# Reading a Nanobody Interface, One Mutation at a Time

The surface in question is a ridge of helices, mixed in character: acidic side chains and a threonine run along one stretch, while another offers an arginine, a glutamine and several greasy residues. It belongs to a nucleotidyltransferase from an unclassified member of Candidatus Dependentiae, and the binder covering it is a nanobody.

Target sequence: MMKQDLKLVFDQLDHALTRLEEAVLQPKSQSRVEVDGTIQRFEFCIELFWKVLKKKLFDEYGIEVSGPKKVMQQAYASKLINDEKIWLKMLDDRNLTSHTYDEELADEIYHNIKKYVPFLRTELQQILLKNDEK

Starting nanobody: QVQLVETGGGLVQPGGSLRLSCTASGFTISNKYMTWYRQAPGKQRELVAVIIDDDDSTNYTDSVRGRFTISRDNTKNMVYLQMNSLKPEDTAVYYCNVSGVPSWGQGTQVTVSS

This is the structural model for those sequences.
Amino acid sequence: MMKQDLKLVFDQLDHALTRLEEAVLQPKSQSRVEVDGTIQRFEFCIELFWKVLKKKLFDEYGIEVSGPKKVMQQAYASKLINDEKIWLKMLDDRNLTSHTYDEELADEIYHNIKKYVPFLRTELQQILLKNDEK
Amino acid sequence: QVQLVETGGGLVQPGGSLRLSCTASGFTISNKYMTWYRQAPGKQRELVAVIIDDDDSTNYTDSVRGRFTISRDNTKNMVYLQMNSLKPEDTAVYYCNVSGVPSWGQGTQVTVSS
């Protein structure tokens, strides 16, 4: 059933966000493993959010779009997510993660992720609660 | 019905201590990842502490490390945050969260002032 498949992806996303929450609390070290791990977990979280939103747009509105940016724009227009600017900024940061060999850039993305985490948790909870709307 | 209820907040002087409790109902906290967040007026909610189910590993945001201790009691279905050496900067509404739970609780107010 379609609801059961969506539940599995929600469970994956909740788990991924939990792992990201854990990572952002680890103390920074000389090896920088915690920075690299946090960035990797952020990438995975954003990819899962994108997939969940794409599926909900298709299932609930019949909207089929390609690409993470268009999905976020349509999800915002459809009231599935709240702050379009923050989401687009997160996509920009995710796209920059291929350049994390630059430690200054990696540190900037890492600090941004710490600010994104509470927002991402709130967004996930709202997406999960929508079934009570009618 | 899944619910999280935070208690134990209050008014305390700088240097004082409080113990926050989070009671979970409608599910068991066993094998769950538990967190505390806080939100000061006009500020974003921030992550404070985490306890991981597998080995009870804990971690904390830098500003509370060494002063706060997260713990849990699976038999009572409760999570705790022991807060020592409190500072005015710790003033906030404190919320617990549990992995897989789709709602915030109402929170408990902690106020640290002389």

On the target, T18, E21, E22 and L25 form one side of the site, with D14 close by. P118, R121, Q125 and L128 form the other. The starting nanobody meets the first group with Y33, L47, V50, I52, N59 and R65, and the second mainly with W104 and P102. Y37 reaches both, hydrogen-bonding to E21 and resting on P118.

Every structure here is modelled, and every verdict on binding comes from a computer's scoring of the predicted interface, not from an experiment. Whether any of these designs really binds is unknown.

Each mutant below is compared with the baseline, meaning the best-scoring design up to that point.

## 1. S to K at position 99, G to K at position 100

Both positions lie in CDR3. In the baseline, S99 only grazes the target's D14 and T18, while G100 makes a hydrogen bond to D14 through its backbone. What happens when two lysines arrive together beside this acidic residue?

Result: the mutant scores below the baseline, which stays unchanged. The model offers no reliable placement for either lysine, so there are no new contacts to read. Attraction to D14 is plausible, but the target's R121 is also near and carries the same charge as lysine, which may work against the pair.

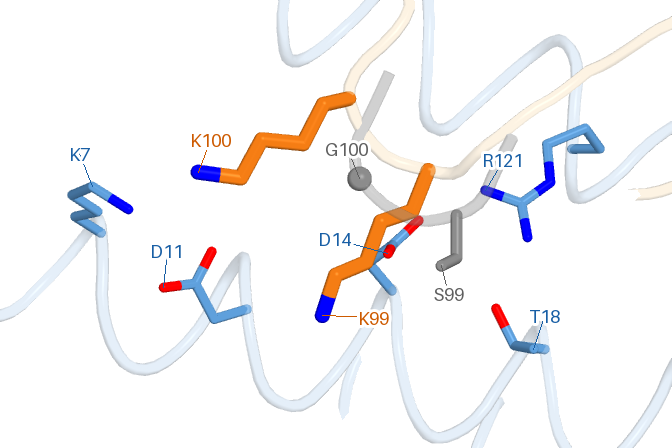
The mutations S to K at position 99 and G to K at position 100, laid onto the earlier design's pose, with the old side chains gray, the new ones orange and the target's residues, including D14, T18 and R121, blue. Throughout, dashed lines are the polar contacts of just the one model drawn; the text goes by what most predictions agree on, which may be fewer bonds.

## 2. I to S at position 52, S to G at position 99, G to L at position 100

In CDR2, I52 packs against the target's E22. In CDR3, S99 still brushes D14 and T18, and G100 still holds D14 through its backbone. Can the loop gain from a greasy side chain at 100 while 52 and 99 become smaller?

Result: this mutant scores far above the baseline and replaces it. L100 now packs against D14 and L128, G99 forms a backbone hydrogen bond to R121, and W104 adds one to Q125. S52 makes only slight contact with E22, and N59 loses its hydrogen bond to the backbone of L25. Leucine meeting the greasy L128 is a likely benefit, though the three mutations cannot be credited separately.

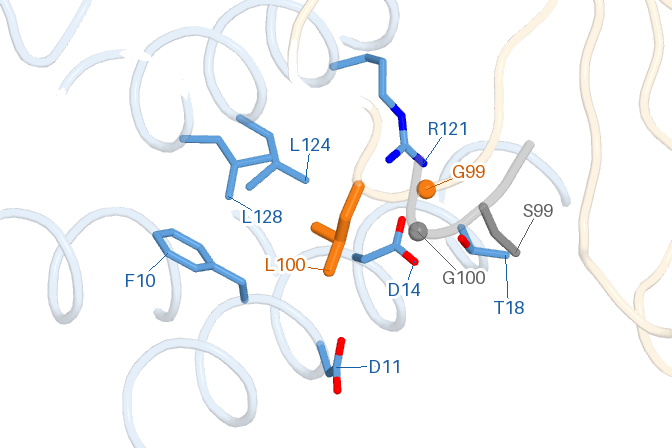
The mutations S to G at position 99 and G to L at position 100, shown with target residues including D14, R121, L124 and L128.

## 3. V to A at position 50

V50, in CDR2, packs against the target's L25. Does trimming it to alanine cost a useful greasy contact, or does the interface adjust?

Result: the predicted score rises above the baseline, and A50 is carried forward. Alanine touches L25 only lightly, but Y33 gains a hydrogen bond to the backbone of E22. N97 and W104 each lose a hydrogen bond to Q125. The smaller side chain may let the neighboring region settle more favorably, an inference that rests on this single change.

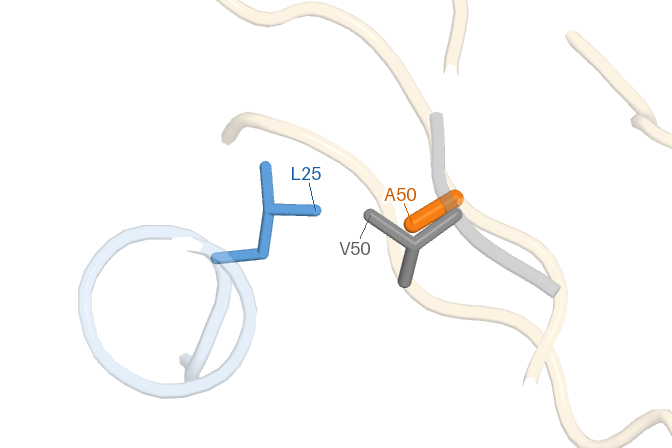
The mutation V to A at position 50, beside the target's L25.

## 4. G to S at position 99, L to F at position 100

G99 bonds to R121 through its backbone, and L100 packs against D14, L124 and L128. Would a small polar group at 99 and a larger aromatic one at 100 use the same ground better?

Result: the mutant lands far below the baseline, which is kept. S99 hydrogen-bonds to D14, and V101 gains a backbone hydrogen bond to Q125, yet F100 finds no lasting contact with the target. The lost greasy packing of L100 probably matters, but the part played by S99 is not isolated.

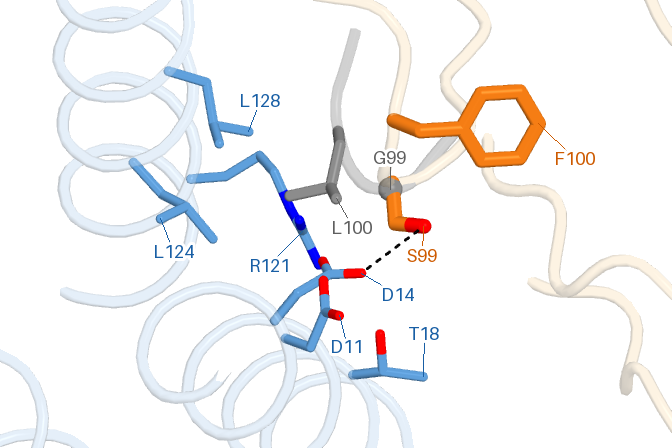
The mutations G to S at position 99 and L to F at position 100, near the target's D14, R121, L124 and L128.

## 5. G to S at position 99, P to A at position 102

Here serine at 99 appears with L100 left in place. G99 supplies the backbone bond to R121, while P102 merely skims Q125. Is serine easier to accommodate in this company?

Result: it scores below the baseline, so the earlier design remains. S99 hydrogen-bonds to D14 and packs against it, and A102 packs against L129, but L100 loses its contact with D14. The new polar contact may simply be a poor exchange for the old arrangement, though A102 could share the blame.

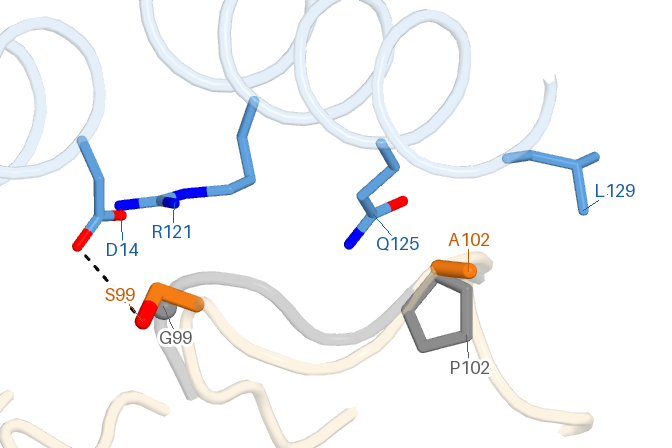
The mutations G to S at position 99 and P to A at position 102, with the target's D14, R121, Q125 and L129.

## 6. G to R at position 99

The baseline's G99 has no side chain to offer, only its backbone hydrogen bond to R121. Could a long, positively charged arginine do more by reaching the acidic D14?

Result: the mutant falls far below the baseline, which does not move. R99 does form a salt bridge with D14 and packs against it, and V101 gains a backbone hydrogen bond to Q125. Against that, Y33 loses its bond to the backbone of E22, and W104 no longer packs against Q125. One possible reason is that the salt bridge comes with an unfavorable like charge near R121.

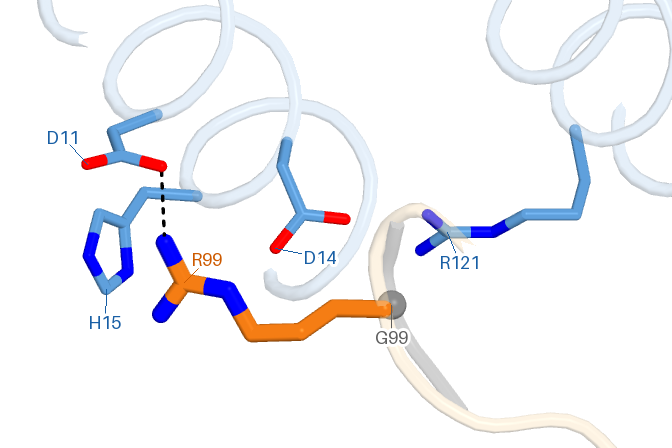
The mutation G to R at position 99, near the target's D11, D14, H15 and R121.

## 7. Y to I at position 33, G to L at position 99

Y33, in CDR1, packs against T18, E21 and E22 and hydrogen-bonds to the backbone of E22. G99 keeps its backbone bond to R121. Can two greasy, non-aromatic side chains stand in for them?

Result: the score is far below, and the baseline holds. No dependable pose emerges, so the contacts of I33 and L99 remain unknown. Isoleucine lacks tyrosine's aromatic ring and hydroxyl, which may weaken that patch, but L99 changes at the same time.

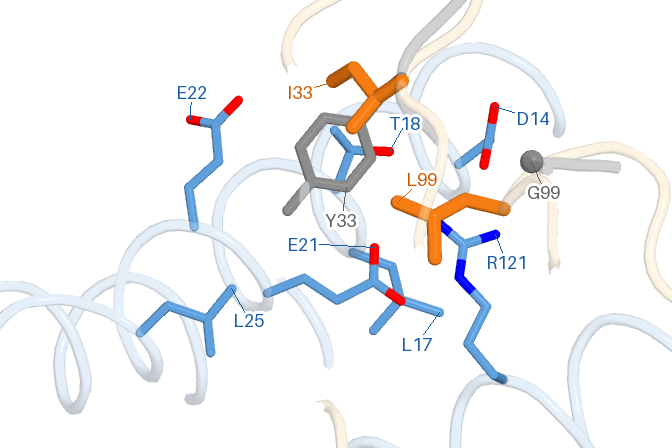
The mutations Y to I at position 33 and G to L at position 99, laid onto the earlier design's pose, with target residues including T18, E21, E22 and R121.

## 8. Y to V at position 33, S to D at position 103

Y33 has the same broad contacts as before, and S103, in CDR3, lightly meets Q125. What follows from a smaller greasy residue at 33 and a negative charge at 103?

Result: the mutant comes out level with the baseline and is not adopted. V33 still packs against T18 and E22, though not E21, and D103 touches Q125 as lightly as serine did. Elsewhere, D53 forms a salt bridge with R19 and R45 hydrogen-bonds to T122, while W104 loses its packing on Q125. These gains and losses may roughly cancel.

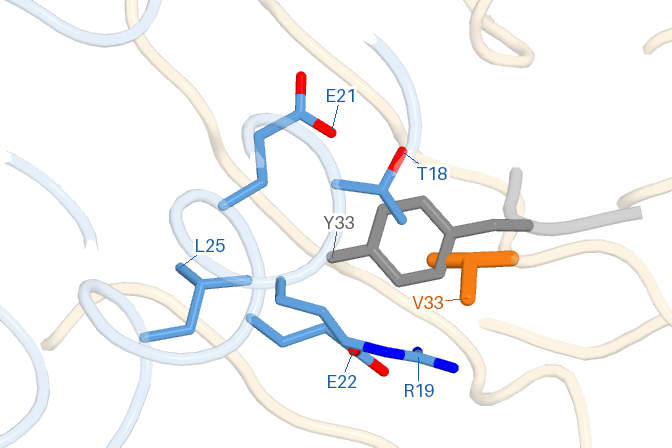
The mutation Y to V at position 33, near the target's T18, R19, E21, E22 and L25.

## 9. G to T at position 99

Threonine brings a hydroxyl and a little greasy bulk to a position where glycine bonds to R121 through its backbone. Is that enough to improve the contact?

Result: it scores below the baseline, and glycine stays. T99 hydrogen-bonds to both D14 and R121 and packs against D14, so the contact list looks richer than before. The contacts therefore do not explain the drop; the added bulk in a tight spot is one possibility.

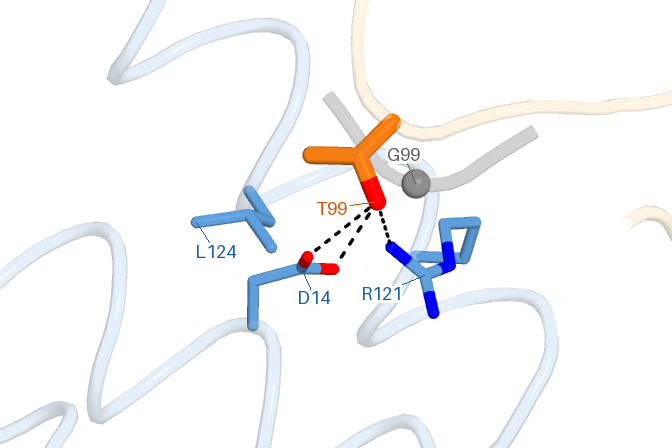
The mutation G to T at position 99, with the target's D14, R121 and L124.

## 10. Y to K at position 33, T to L at position 35, A to G at position 50

Y33 covers T18, E21 and E22. T35, also in CDR1, barely meets E21, and A50 has only a light touch on L25. Would a positive charge facing the glutamates, with a greasier neighbor, serve better?

Result: the mutant scores far below, leaving the baseline as it was. K33 makes a salt bridge with E22 and packs against it and T18, L35 packs against E21, and G50 still only touches L25. Losing the aromatic ring may outweigh the new charge pairing, but three simultaneous mutations leave this open.

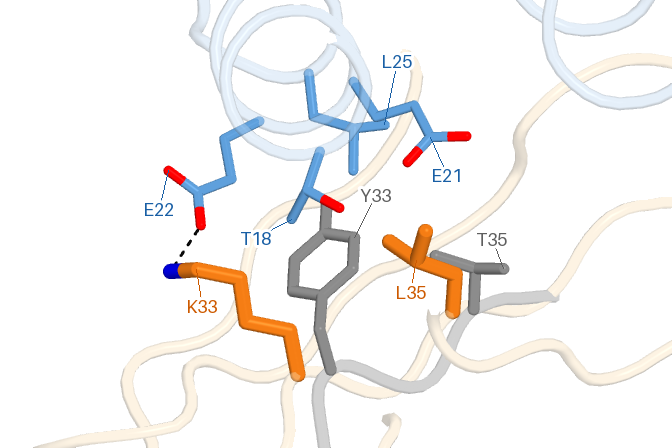
The mutations Y to K at position 33 and T to L at position 35, near the target's T18, E21, E22 and L25.

## 11. Y to W at position 33, G to A at position 99

Tryptophan keeps an aromatic ring where Y33 packs against T18, E21 and E22. Alanine adds a single methyl group where G99 bonds to R121. Does this gentler pair hold the interface together?

Result: the mutant draws level with the baseline, which is retained. W33 packs on the same three residues and hydrogen-bonds to E21, while A99 packs against D14. L100 gives up its own packing on D14. Keeping an aromatic at 33 plausibly preserves that side of the site.

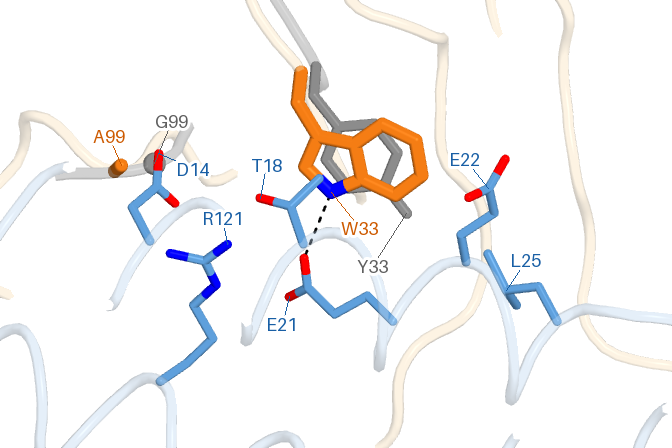
The mutations Y to W at position 33 and G to A at position 99, with target residues including D14, T18, E21, E22 and R121.

## 12. Y to D at position 33, L to Y at position 100, S to Y at position 103

This mutant puts an acid where Y33 lies against T18, E21 and E22. It also places tyrosines where L100 packs against D14, L124 and L128 and where S103 grazes Q125. Can the two new aromatics make up for a changed CDR1?

Result: far below the baseline, which continues. The model settles on no trustworthy pose, so none of the three can be assigned contacts. A negative D33 would face the negative E21 and E22, a probable source of repulsion, although the tyrosines may contribute too.

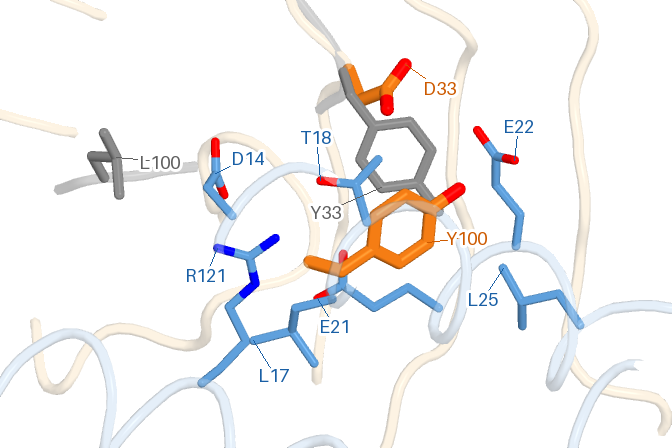
The mutations Y to D at position 33 and L to Y at position 100, laid onto the earlier design's pose, with target residues including D14, T18, E21, E22 and R121.

## 13. A to P at position 50

A50 makes light contact with L25. Proline is also greasy and only modestly larger. Is it a fair substitute?

Result: the mutant scores far below the baseline, so alanine remains. No pose is firm enough to show what P50 touches. Size alone is a weak explanation, since valine was modelled here without such trouble; proline's rigid ring, which restricts the backbone, is a likelier one.

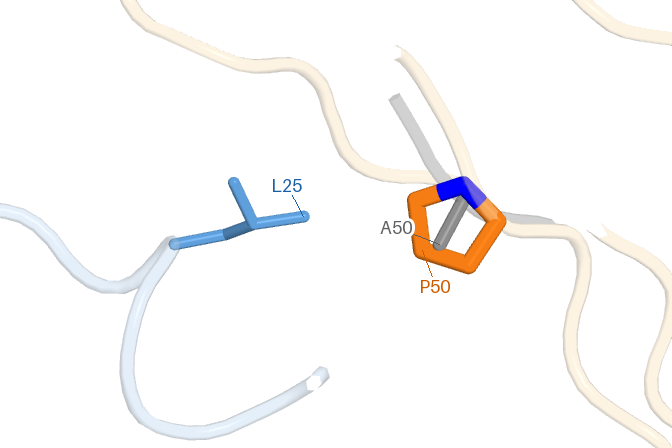
The mutation A to P at position 50, beside the target's L25.

## 14. G to A at position 99

Alanine returns to position 99, this time with Y33 unchanged. The residue it replaces holds R121 through a backbone hydrogen bond. How does one methyl group fare on its own?

Result: it scores far below, and the baseline keeps its glycine. A99 packs against D14, L100 loses its packing there, and Y33 swaps its bond to the backbone of E22 for one to E21. The same alanine drew level beside W33, so its predicted cost seems to depend on the residue at 33. The contacts do not show why.

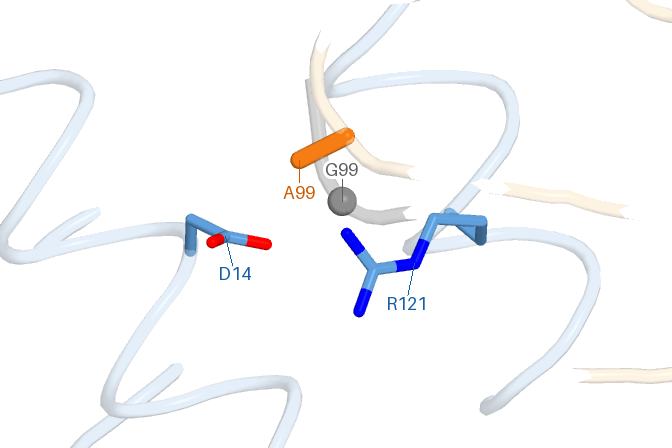
The mutation G to A at position 99, near the target's D14 and R121.

## 15. Y to F at position 33, V to L at position 101

Phenylalanine keeps the ring of Y33 but drops the hydroxyl, and with it the hydrogen bond to the backbone of E22. V101, in CDR3, only skims Q125, and leucine is slightly larger. Is the lost polarity affordable?

Result: the mutant scores above the baseline and takes its place. F33 still packs against T18, E21 and E22, L101 lightly meets Q125 and L128, and L100 gains packing on F10. The ring's packing may matter more than the hydroxyl, though L101 could be responsible for some or all of the gain.

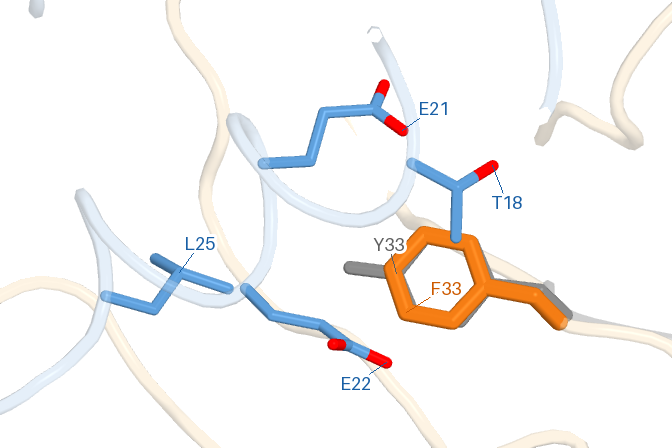
The mutation Y to F at position 33, with the target's T18, E21, E22 and L25.

## 16. D to W at position 53, G to K at position 99

D53, in CDR2, sits near E22, and both are negatively charged. G99 retains its backbone bond to R121. Does removing the like charge help when a lysine is added at 99?

Result: the mutant scores far below the baseline, which is unchanged. Neither new residue receives a confident position, so the contacts cannot explain the fall. Tryptophan's bulk and lysine's charge near R121 are both possible causes.

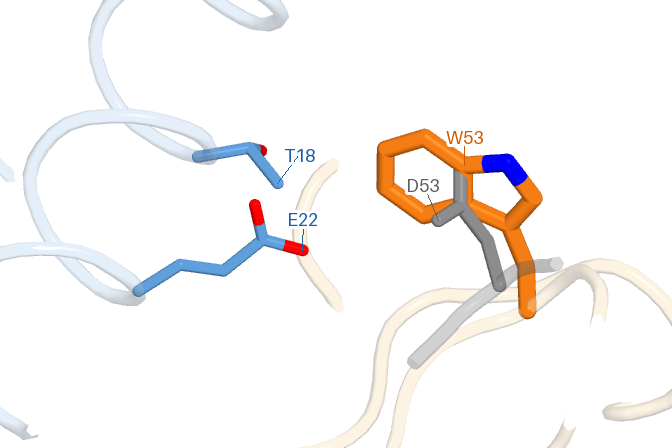
The mutation D to W at position 53, near the target's T18 and E22.

## 17. N to Y at position 59

N59, in CDR2, packs against L25 and hydrogen-bonds to Q26. Tyrosine is larger and aromatic but can still form hydrogen bonds. Does the wider reach pay?

Result: the score is level with the baseline, and asparagine stays. Y59 packs against E22, L25 and Q26 and hydrogen-bonds to E22, while the bond to Q26 disappears. The broader packing may be balanced by that loss.

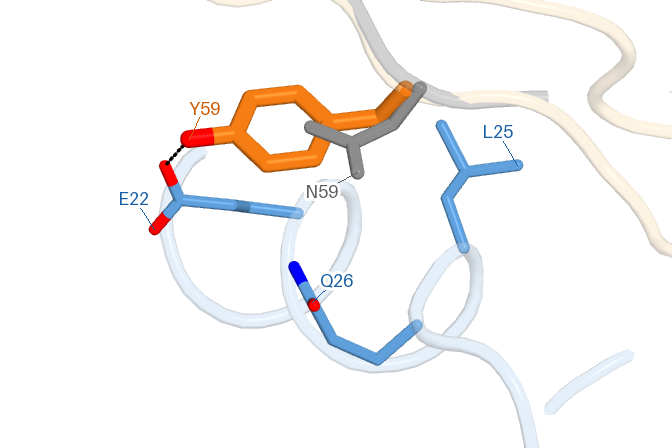
The mutation N to Y at position 59, with the target's E22, L25 and Q26.

## 18. F to L at position 33, P to S at position 102

F33 packs against T18, E21 and E22, and P102 lightly touches Q125 and L128. Can leucine, greasy but not aromatic, cover the same patch while serine replaces proline?

Result: the mutant scores below the baseline, which stands. L33 reaches T18 and E22 but not E21, and S102 makes only faint contacts. N97 and W104 gain hydrogen bonds to Q125, while L100 loses its packing on F10 and L124. The missing aromatic ring is a reasonable suspect, with S102 not ruled out.

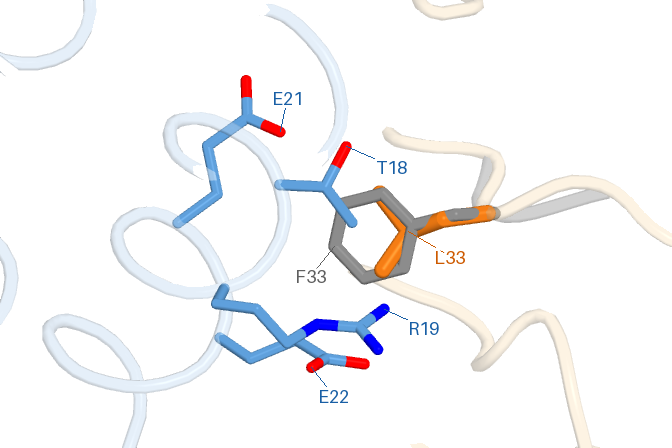
The mutation F to L at position 33, near the target's T18, R19, E21 and E22.

## The overall best design

The best design is the mutant from section 15. It differs from the start by F33, A50, S52, G99, L100 and L101, and its predicted score is far above the starting one.

Final nanobody: QVQLVETGGGLVQPGGSLRLSCTASGFTISNKFMTWYRQAPGKQRELVAAISDDDDSTNYTDSVRGRFTISRDNTKNMVYLQMNSLKPEDTAVYYCNVGLLPSWGQGTQVTVSS

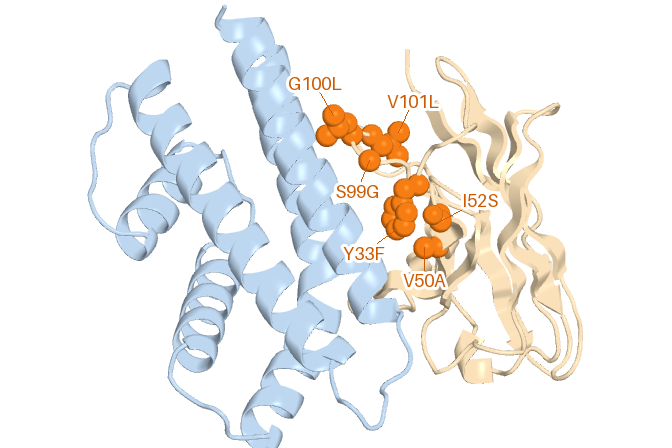
The whole final complex, with the target pale blue, the binder pale orange and the side chains that differ from the start shown as orange spheres.

## What this target wants from a binder

The predictions favor an aromatic side chain at position 33, lying over the target's T18, E21 and E22. Phenylalanine is in the best design, and tryptophan held level even beside A99. Valine also held level in a pair, so aromaticity is a preference rather than a rule. Isoleucine, leucine, lysine and aspartate all appeared in losing combinations, with aspartate the most clearly mismatched in charge.

Position 99 favors glycine, whose backbone bonds to R121. Serine, threonine and arginine all gained contact with D14 and still scored lower, so an added contact is not automatically an improvement. Alanine lost heavily alone but drew level beside W33.

Position 100 seems to want leucine, which packs against F10, D14 and L124. Lysine, phenylalanine and tyrosine there all lost, though always alongside other mutations. At position 50, small alanine is favored over valine, and proline is best avoided.

The unchanged supports deserve equal attention. Y37 bonds to E21 and rests on P118, L47 covers E21 and L25, and R65 bonds to the backbone of L25. W104 packs against R121 and Q125 and hydrogen-bonds to T122 and Q125. None of these was mutated, so their importance is inferred from contacts alone. N59 can apparently become tyrosine without gain or loss.

Overall, the predictions favor greasy and aromatic packing between the helices, a slim glycine beside R121, and caution about adding charge or bulk merely to reach D14.